# Fitting a helical minibinder to HmoA

A histidine sits on a strand of the heme-degrading monooxygenase HmoA, offering a polar ring among largely hydrophobic neighbours. This was the site faced by an 83-residue minibinder, whose mutants were each built on the running best and compared with it. All structures and binding effects described here were predicted, and none was measured.

Target sequence: MVTVGMYYDVIPEKTTLFTAKFQEVIELMKTIEGHKSSFLYQRVDDPHSFAVLSEWSDQQAFLDFIRSDTFRQVTTWGREQILRSMPKHKIYPRSEDLGRPS

Starting binder: GYTREELMLEIAFTAWNLAIGGANGLYNEEMDRNMRRLVDLFRQVSEDDREEARQMAEEFAEMAEANGNDFMARQFRRERRSL

Co-folded model of the target and the binder:
């Protein structure tokens, strides 16, 4: 079980478009092997900043998804100029968090 | 050090973030830092995983094109050729 955090800084005028895109992506993700859950969060103090927290069966399941043609087809956000900056990510747990040397 | 899965996942995330983040027409210091990070991650790929890394580089080049980011598509293909 791994948690993937993806963090988005959205152009203010595009917030509604972003949430609509997320709704499309979450419905697709419900059909993906190894996907457990995904939730969209919005910062209270910066409402153009969003986080998507997803749970996956393992790291490989998420890697397979992010490399898929399906993922490529639903991630056209750059073309629509929705983001102000690069997305950021965090993955939990890491090998460091499990006591492995890194 | 990264495990194999961790390394490949960090490559995939970093490439994806570059592919969609740069399409807003902004090249900045954050993008440059992440591009250097991606190059460093690719250099850590073992010989046994090089073909998979080349496949990933092409996959993300195609994703960058789908997002209108021809600059990053060219950078990903450059990395593929150097692997």
């Amino acid at each position: 079980m791994v948690t993937v955090g993806m963090y988005y800084d959205v152009i203010p005028e595009k917030t509604t478009l972003f949430t609509a895109k997320f709704q499309e992506v979450i419905e697709l993700m419900k059909t993906i092997e190894g996907h457990k859950s995904s939730f969209l969060y919005q910062r209270v103090d910066d409402p153009h900043s969003f986080a998507v927290l997803s749970e996956w069966s393992d790291q490989q399941a998420f890697l397979d998804f992010i490399r898929s043609d399906t993922f490529r087809q639903v991630t056209t956000w750059g073309r629509e100029q929705i983001l102000r900056s690069m997305p950021k990510h965090k993955i939990y747990p890491r090998s460091e968090d499990l006591g492995r040397p890194s | 050090g990264y495990t194999r899965e961790e390394l490949m996942l960090e490559i995939a995330f970093t490439a994806w973030n570059l592919a969609i983040g740069g399409a807003n027409g902004l090249y900045n210091e954050e993008m440059d830092r992440n591009m250097r990070r991606l190059v460093d991650l690719f250099r850590q790929v073992s010989e046994d995983d090089r073909e998979e890394a080349r496949q990933m580089a092409e996959e993300f080049a195609e994703m960058a094109e789908a997002n209108g980011n021809d600059f990053m598509a060219r950078q990903f293909r450059r990395e593929r050729r150097s692997l």

In the starting model, Glu10 and Asn17 on the binder's first helix hydrogen-bonded to that histidine, His89, while Leu9, Phe13 and Trp16 lay against the surrounding hydrophobic surface. The second helix covered target Met86, and the third presented glutamates to target Arg67 and Arg72.

## The N-terminus and first helix

In the Thr3Met mutant, the binder's predicted hold on the target was essentially unchanged. Thr3, in the opening loop, had only grazed target Ser95, and methionine found no lasting partner. Apparently little was at stake, and the starting design stayed.

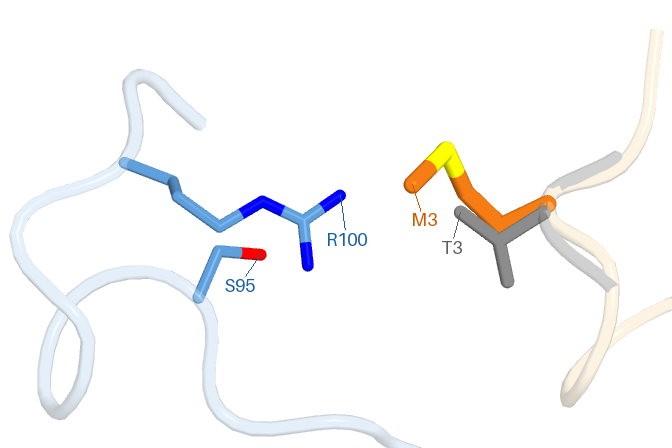
Thr3Met near target Ser95 and Arg100, with the old side chain in gray, the new one in orange and target residues in blue. In every panel, a dashed line is a polar contact in that particular model; the text counts only contacts that most of the models share.

With Leu9Tyr and Met63Leu in place, the modelled binder underperformed the running best. On the first helix, Leu9 had nestled among target Gln59, Phe62, Leu63 and Ile91, and tyrosine lost touch with Phe62. On the third helix, position 63 still met target Arg72. Binder Asn17 also lost its hydrogen bond to target His89, so the larger ring may have nudged the helix, though neither mutation was tested alone.

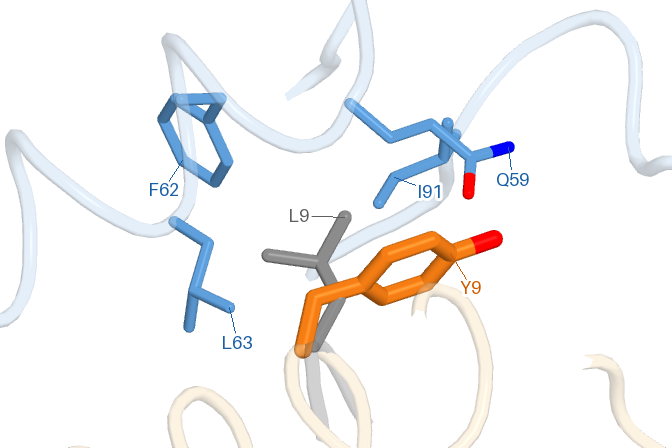
Leu9Tyr among target Gln59, Phe62, Leu63 and Ile91.

When the binder took on Met8Leu and Leu9Thr, its predicted engagement was enhanced. Leu8 settled against target Leu63, which methionine had hardly reached. Thr9 gave up Leu63, kept its other neighbours and added a hydrogen bond to target Gln59. The pair may have divided the work, one covering a hydrophobic side chain and the other satisfying a polar one. Both were carried forward.

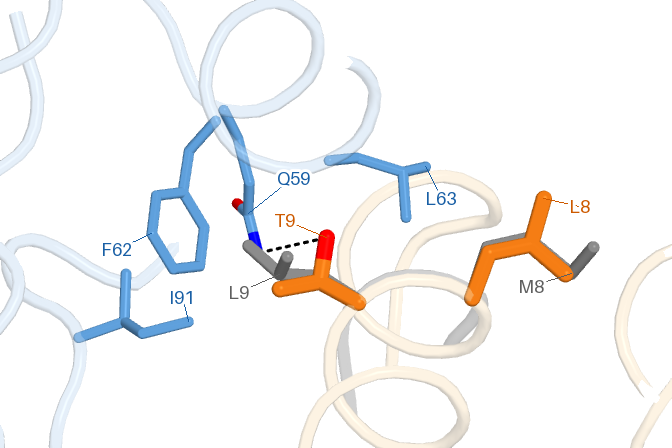
Met8Leu and Leu9Thr with target Gln59, Phe62, Leu63 and Ile91.

For the Trp16Met and Leu18Val mutant, computed binding deteriorated. From the first helix, Trp16 had spanned target Met6, Tyr8, Phe71, Thr75 and Trp77, whereas methionine reached only Met6 and Phe71. Shortening Leu18 to valine nearly removed its contact with target Met86. Both mutations gave up hydrophobic coverage, and either could explain the decline.

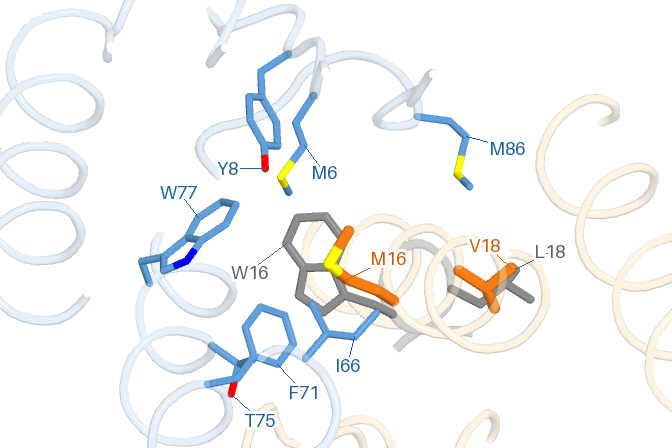
Trp16Met and Leu18Val with target Met6, Tyr8, Phe71, Thr75, Trp77 and Met86.

## The loops and the helix face

Leu26Gly and Gly68Trp made the binder inferior to the running best in the prediction. Both lie in loops. Position 26 had no stable target partner before or after, while position 68 went from skimming target Arg79 to lying against Met86. The binder shifted, its Phe13 and Trp16 losing target Met6 and its Trp16 also losing Phe71. A new peripheral contact may have come at the expense of central ones.

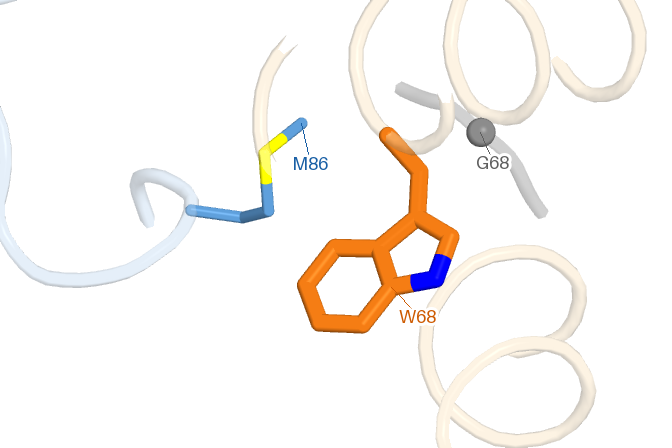
Gly68Trp beside target Met86, with the old binder laid onto the new pose.

In the Tyr2Gln and Thr9Trp mutant, the predicted hold was far weaker. Loop position 2 lost only a faint contact with target Arg94. Trp9 touched target Phe62, Leu63 and Ile91 but lacked threonine's hydrogen bond to Gln59, and binder Glu6 lost its hydrogen bonds to target Ser95. The bulky indole seemed the likelier cause, perhaps by displacing the start of the helix.

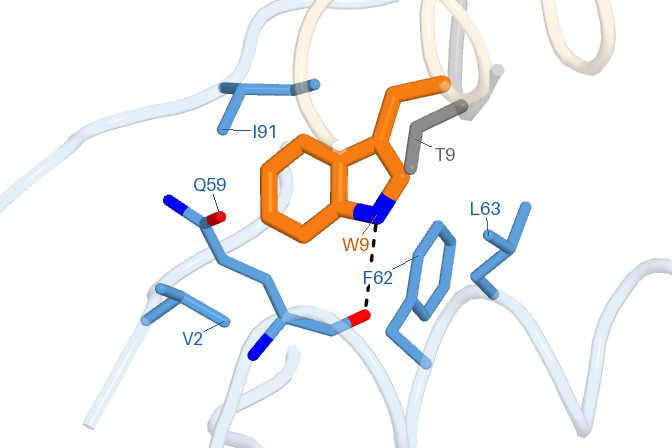
Thr9Trp among target Val2, Gln59, Phe62, Leu63 and Ile91.

With Trp16Phe and Tyr27Asp in place, the modelled binder roughly matched the running best, and neither was kept. Phe16 retained target Met6, Phe71 and Thr75, trading Tyr8 and Trp77 for Ile66. Loop position 27 made no persistent target contact in either form. Set beside the earlier methionine mutant, this suggested that an aromatic ring suits position 16, although both tests included a second mutation.

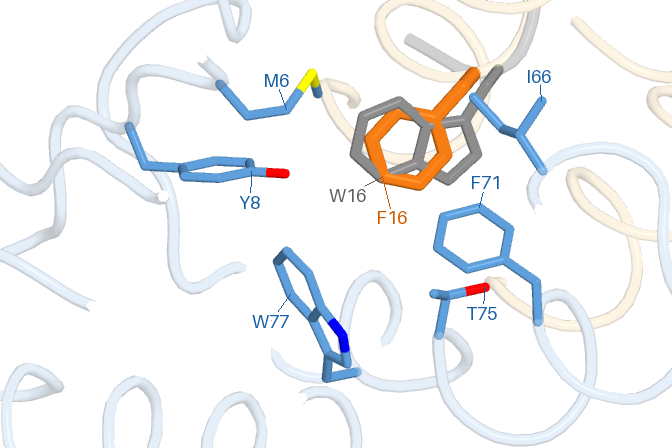
Trp16Phe with target Met6, Tyr8, Ile66, Phe71, Thr75 and Trp77.

When the binder took on Glu10Ile, its predicted engagement was severely impaired. Glu10 had both leaned on and hydrogen-bonded to target His89, and isoleucine, whose side chain cannot hydrogen-bond, scarcely reached the ring. Binder Glu6 also let go of target Ser95, and binder Trp16 of target Met6. The glutamate probably helped position the whole helix.

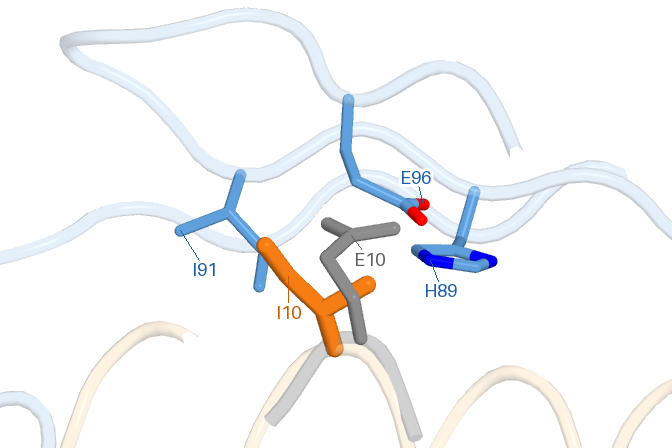
Glu10Ile near target His89, Ile91 and Glu96.

For the Ala23Gly mutant, computed binding persisted about unchanged. Removing this loop residue's methyl group loosened its contact with target Gly78, which apparently contributed little. Alanine stayed.

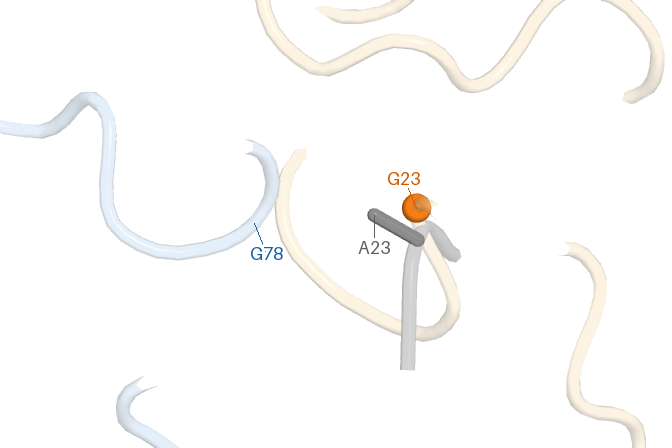
Ala23Gly beside target Gly78.

In predicted binding, Thr9Phe left the binder far inferior to the running best. The ring touched target Phe62 and Ile91 but abandoned Gln59, and binder Glu6 lost its bond to the backbone of target Ser95. This single mutation isolated what the tyrosine and tryptophan mutants had implied: position 9 seemed poorly suited to an aromatic side chain, despite its hydrophobic neighbours.

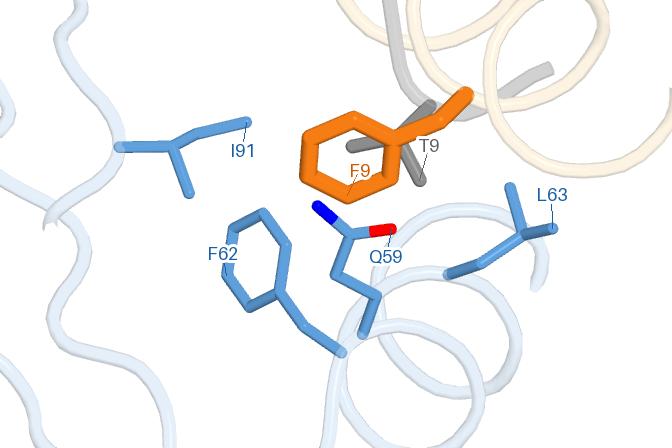
Thr9Phe among target Gln59, Phe62, Leu63 and Ile91.

## Around the target's His89

In the Phe13Gln mutant, the binder's predicted hold was stronger. Midway along the first helix, Phe13 had contacted target Val4, Met6, Phe62, His89 and Ile91, of which glutamine kept only Met6 and His89. Elsewhere, binder Glu65 gained a backbone hydrogen bond to target Arg79. A flexible, polar side chain may sit more comfortably beside the histidine, but the contacts did not clearly explain the gain. Gln13 joined the running best.

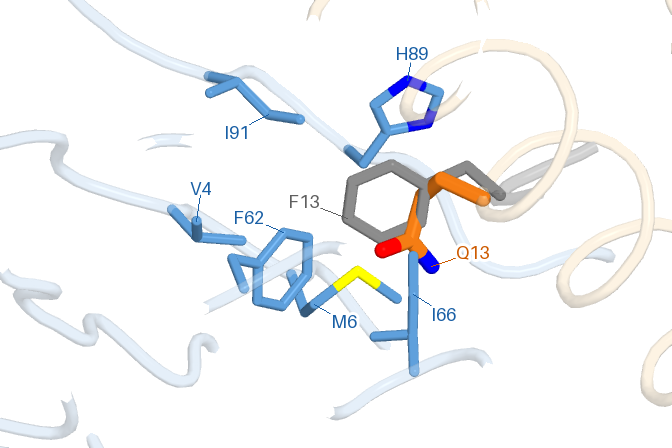
Phe13Gln with target Val4, Met6, Phe62, Ile66, His89 and Ile91.

With Arg37Gln in place, the binder was expected to perform much like the running best. This second-helix arginine had only brushed target His89, and glutamine made no lasting contact. The charge seemed dispensable, and the mutation was not carried forward.

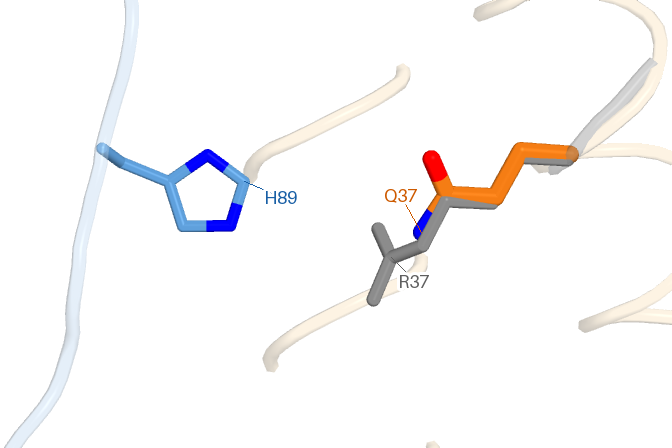
Arg37Gln near target His89.

When the binder took on Asn17Met, its modelled engagement was impaired. Asparagine's amide had bridged the target's Pro87 backbone and His89 through hydrogen bonds. Methionine rested against target Pro87 and Lys88, but nonpolar contact apparently could not replace that bridge.

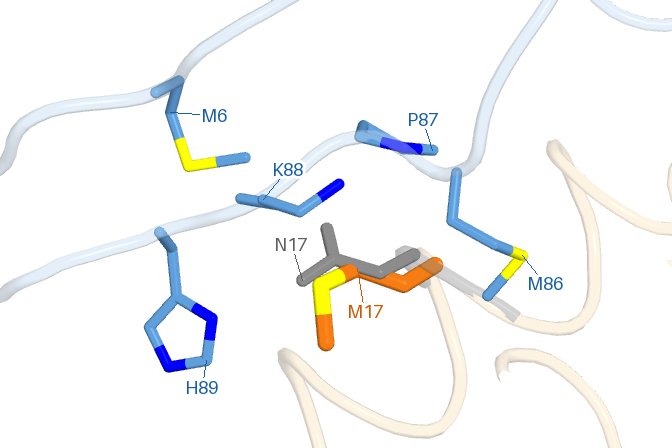
Asn17Met with target Met6, Met86, Pro87, Lys88 and His89.

## Across the three helices

For the Ala12Leu and Met63Gln mutant, predicted binding deteriorated sharply. Ala12 on the first helix had sat against target Ile66, and Met63 on the third against target Phe71 and Arg72. The mutant could not be placed reliably on the target, leaving no new contacts to interpret. Crowding at position 12 and lost hydrophobic contact at 63 were both plausible.

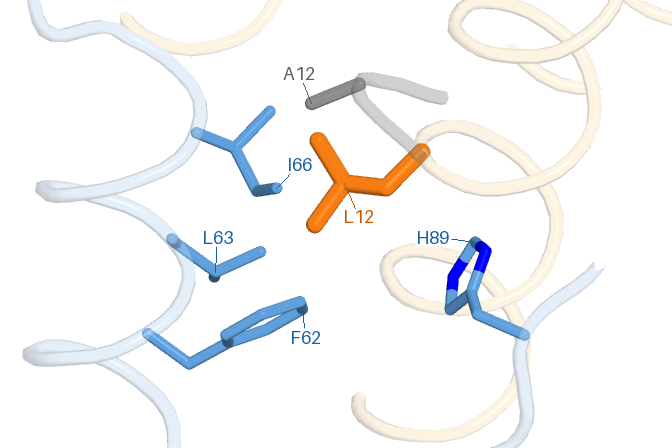
Ala12Leu with target Phe62, Leu63, Ile66 and His89.

Gly1Lys and Asn34Phe made the binder inferior to the running best in computed binding. The first residue's backbone hydrogen bond moved from target Ser102 to Glu96, while position 34 on the second helix stayed against target Met86. Farther away, binder Glu65 lost its bond to target Arg79, and binder Asn67 exchanged contacts with target Thr76 and Gly78 for a bond to Arg79. These scattered changes did not single out either mutation.

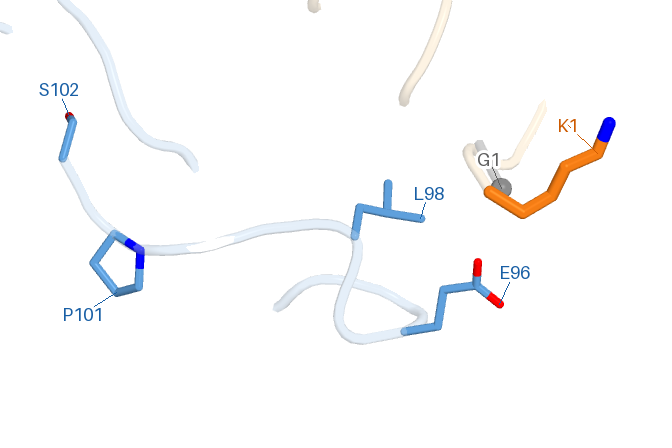
Gly1Lys near target Glu96, Leu98, Pro101 and Ser102.

In the Glu10Pro mutant, the predicted hold was far weaker, and no trustworthy arrangement of the complex emerged. Proline removed the carboxylate that had bonded to target His89, and it also tends to break helices. Since isoleucine had fared very poorly too, losing the polar contact may have been damaging enough without any distortion.

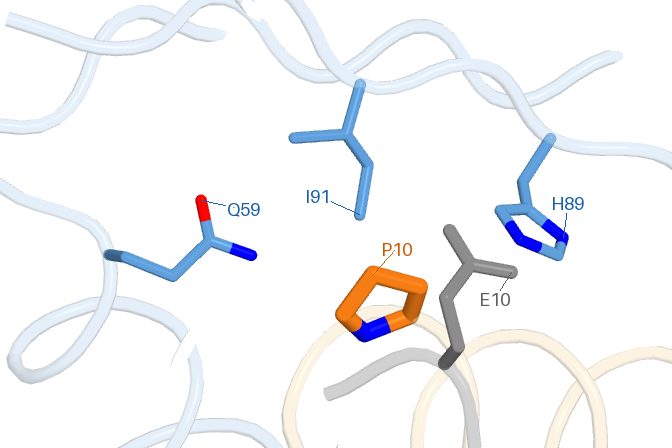
Glu10Pro laid onto the earlier design's pose, with target Gln59, His89 and Ile91.

With Ala66Asp in place, the binder was predicted to outbind the running best. This third-helix position kept its backbone hydrogen bond to target Arg79 and added a salt bridge to target Arg72. The negative charge probably complemented this arginine-rich flank at no cost to existing contacts, and Asp66 was kept.

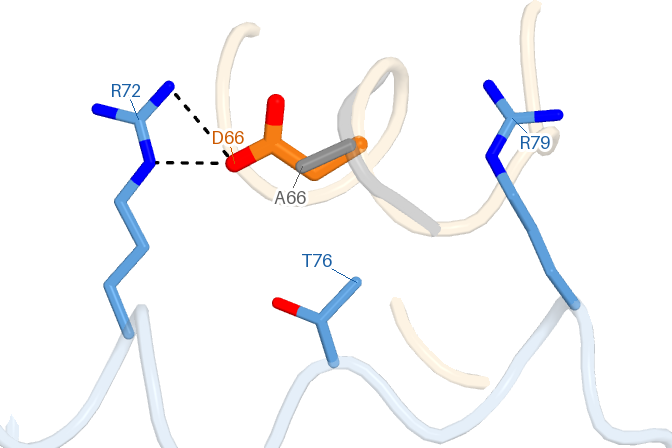
Ala66Asp with target Arg72, Thr76 and Arg79.

## The whole interface

The best design overall combined Met8Leu, Leu9Thr, Phe13Gln and Ala66Asp. Its predicted binding was far better than that of the start, and its interface was modelled with confidence.

Final binder: GYTREELLTEIAQTAWNLAIGGANGLYNEEMDRNMRRLVDLFRQVSEDDREEARQMAEEFAEMAEDNGNDFMARQFRRERRSL

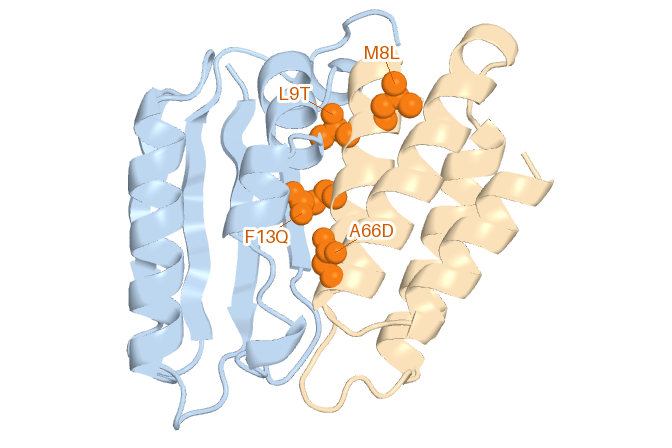
The final complex, with the target in pale blue, the binder in pale orange and side chains that differ from the start as orange spheres.

Against HmoA, the predictions favored a first helix that met target His89 with polar side chains: glutamate at binder position 10, glutamine at 13 and asparagine at 17. Nearby, they favored leucine at 8 together with a small, hydrogen-bonding threonine at 9, facing target Leu63 and Gln59 respectively. Binder position 16 appeared to need an aromatic ring against target Met6 and Phe71, with either tryptophan or phenylalanine serving. On the third helix, they favored aspartate at 66, alongside the glutamates already paired with the target's arginines.

Binder positions 3, 23, 27 and 37 tolerated the substitutions tried. The predictions argued against aromatic bulk at position 9 and against removing the hydrogen-bonding side chains at 10 or 17. More tentatively, because these were changed only in pairs, they favored keeping Ala12 small, retaining Leu18 and Met63, and avoiding large rings at 34 and 68.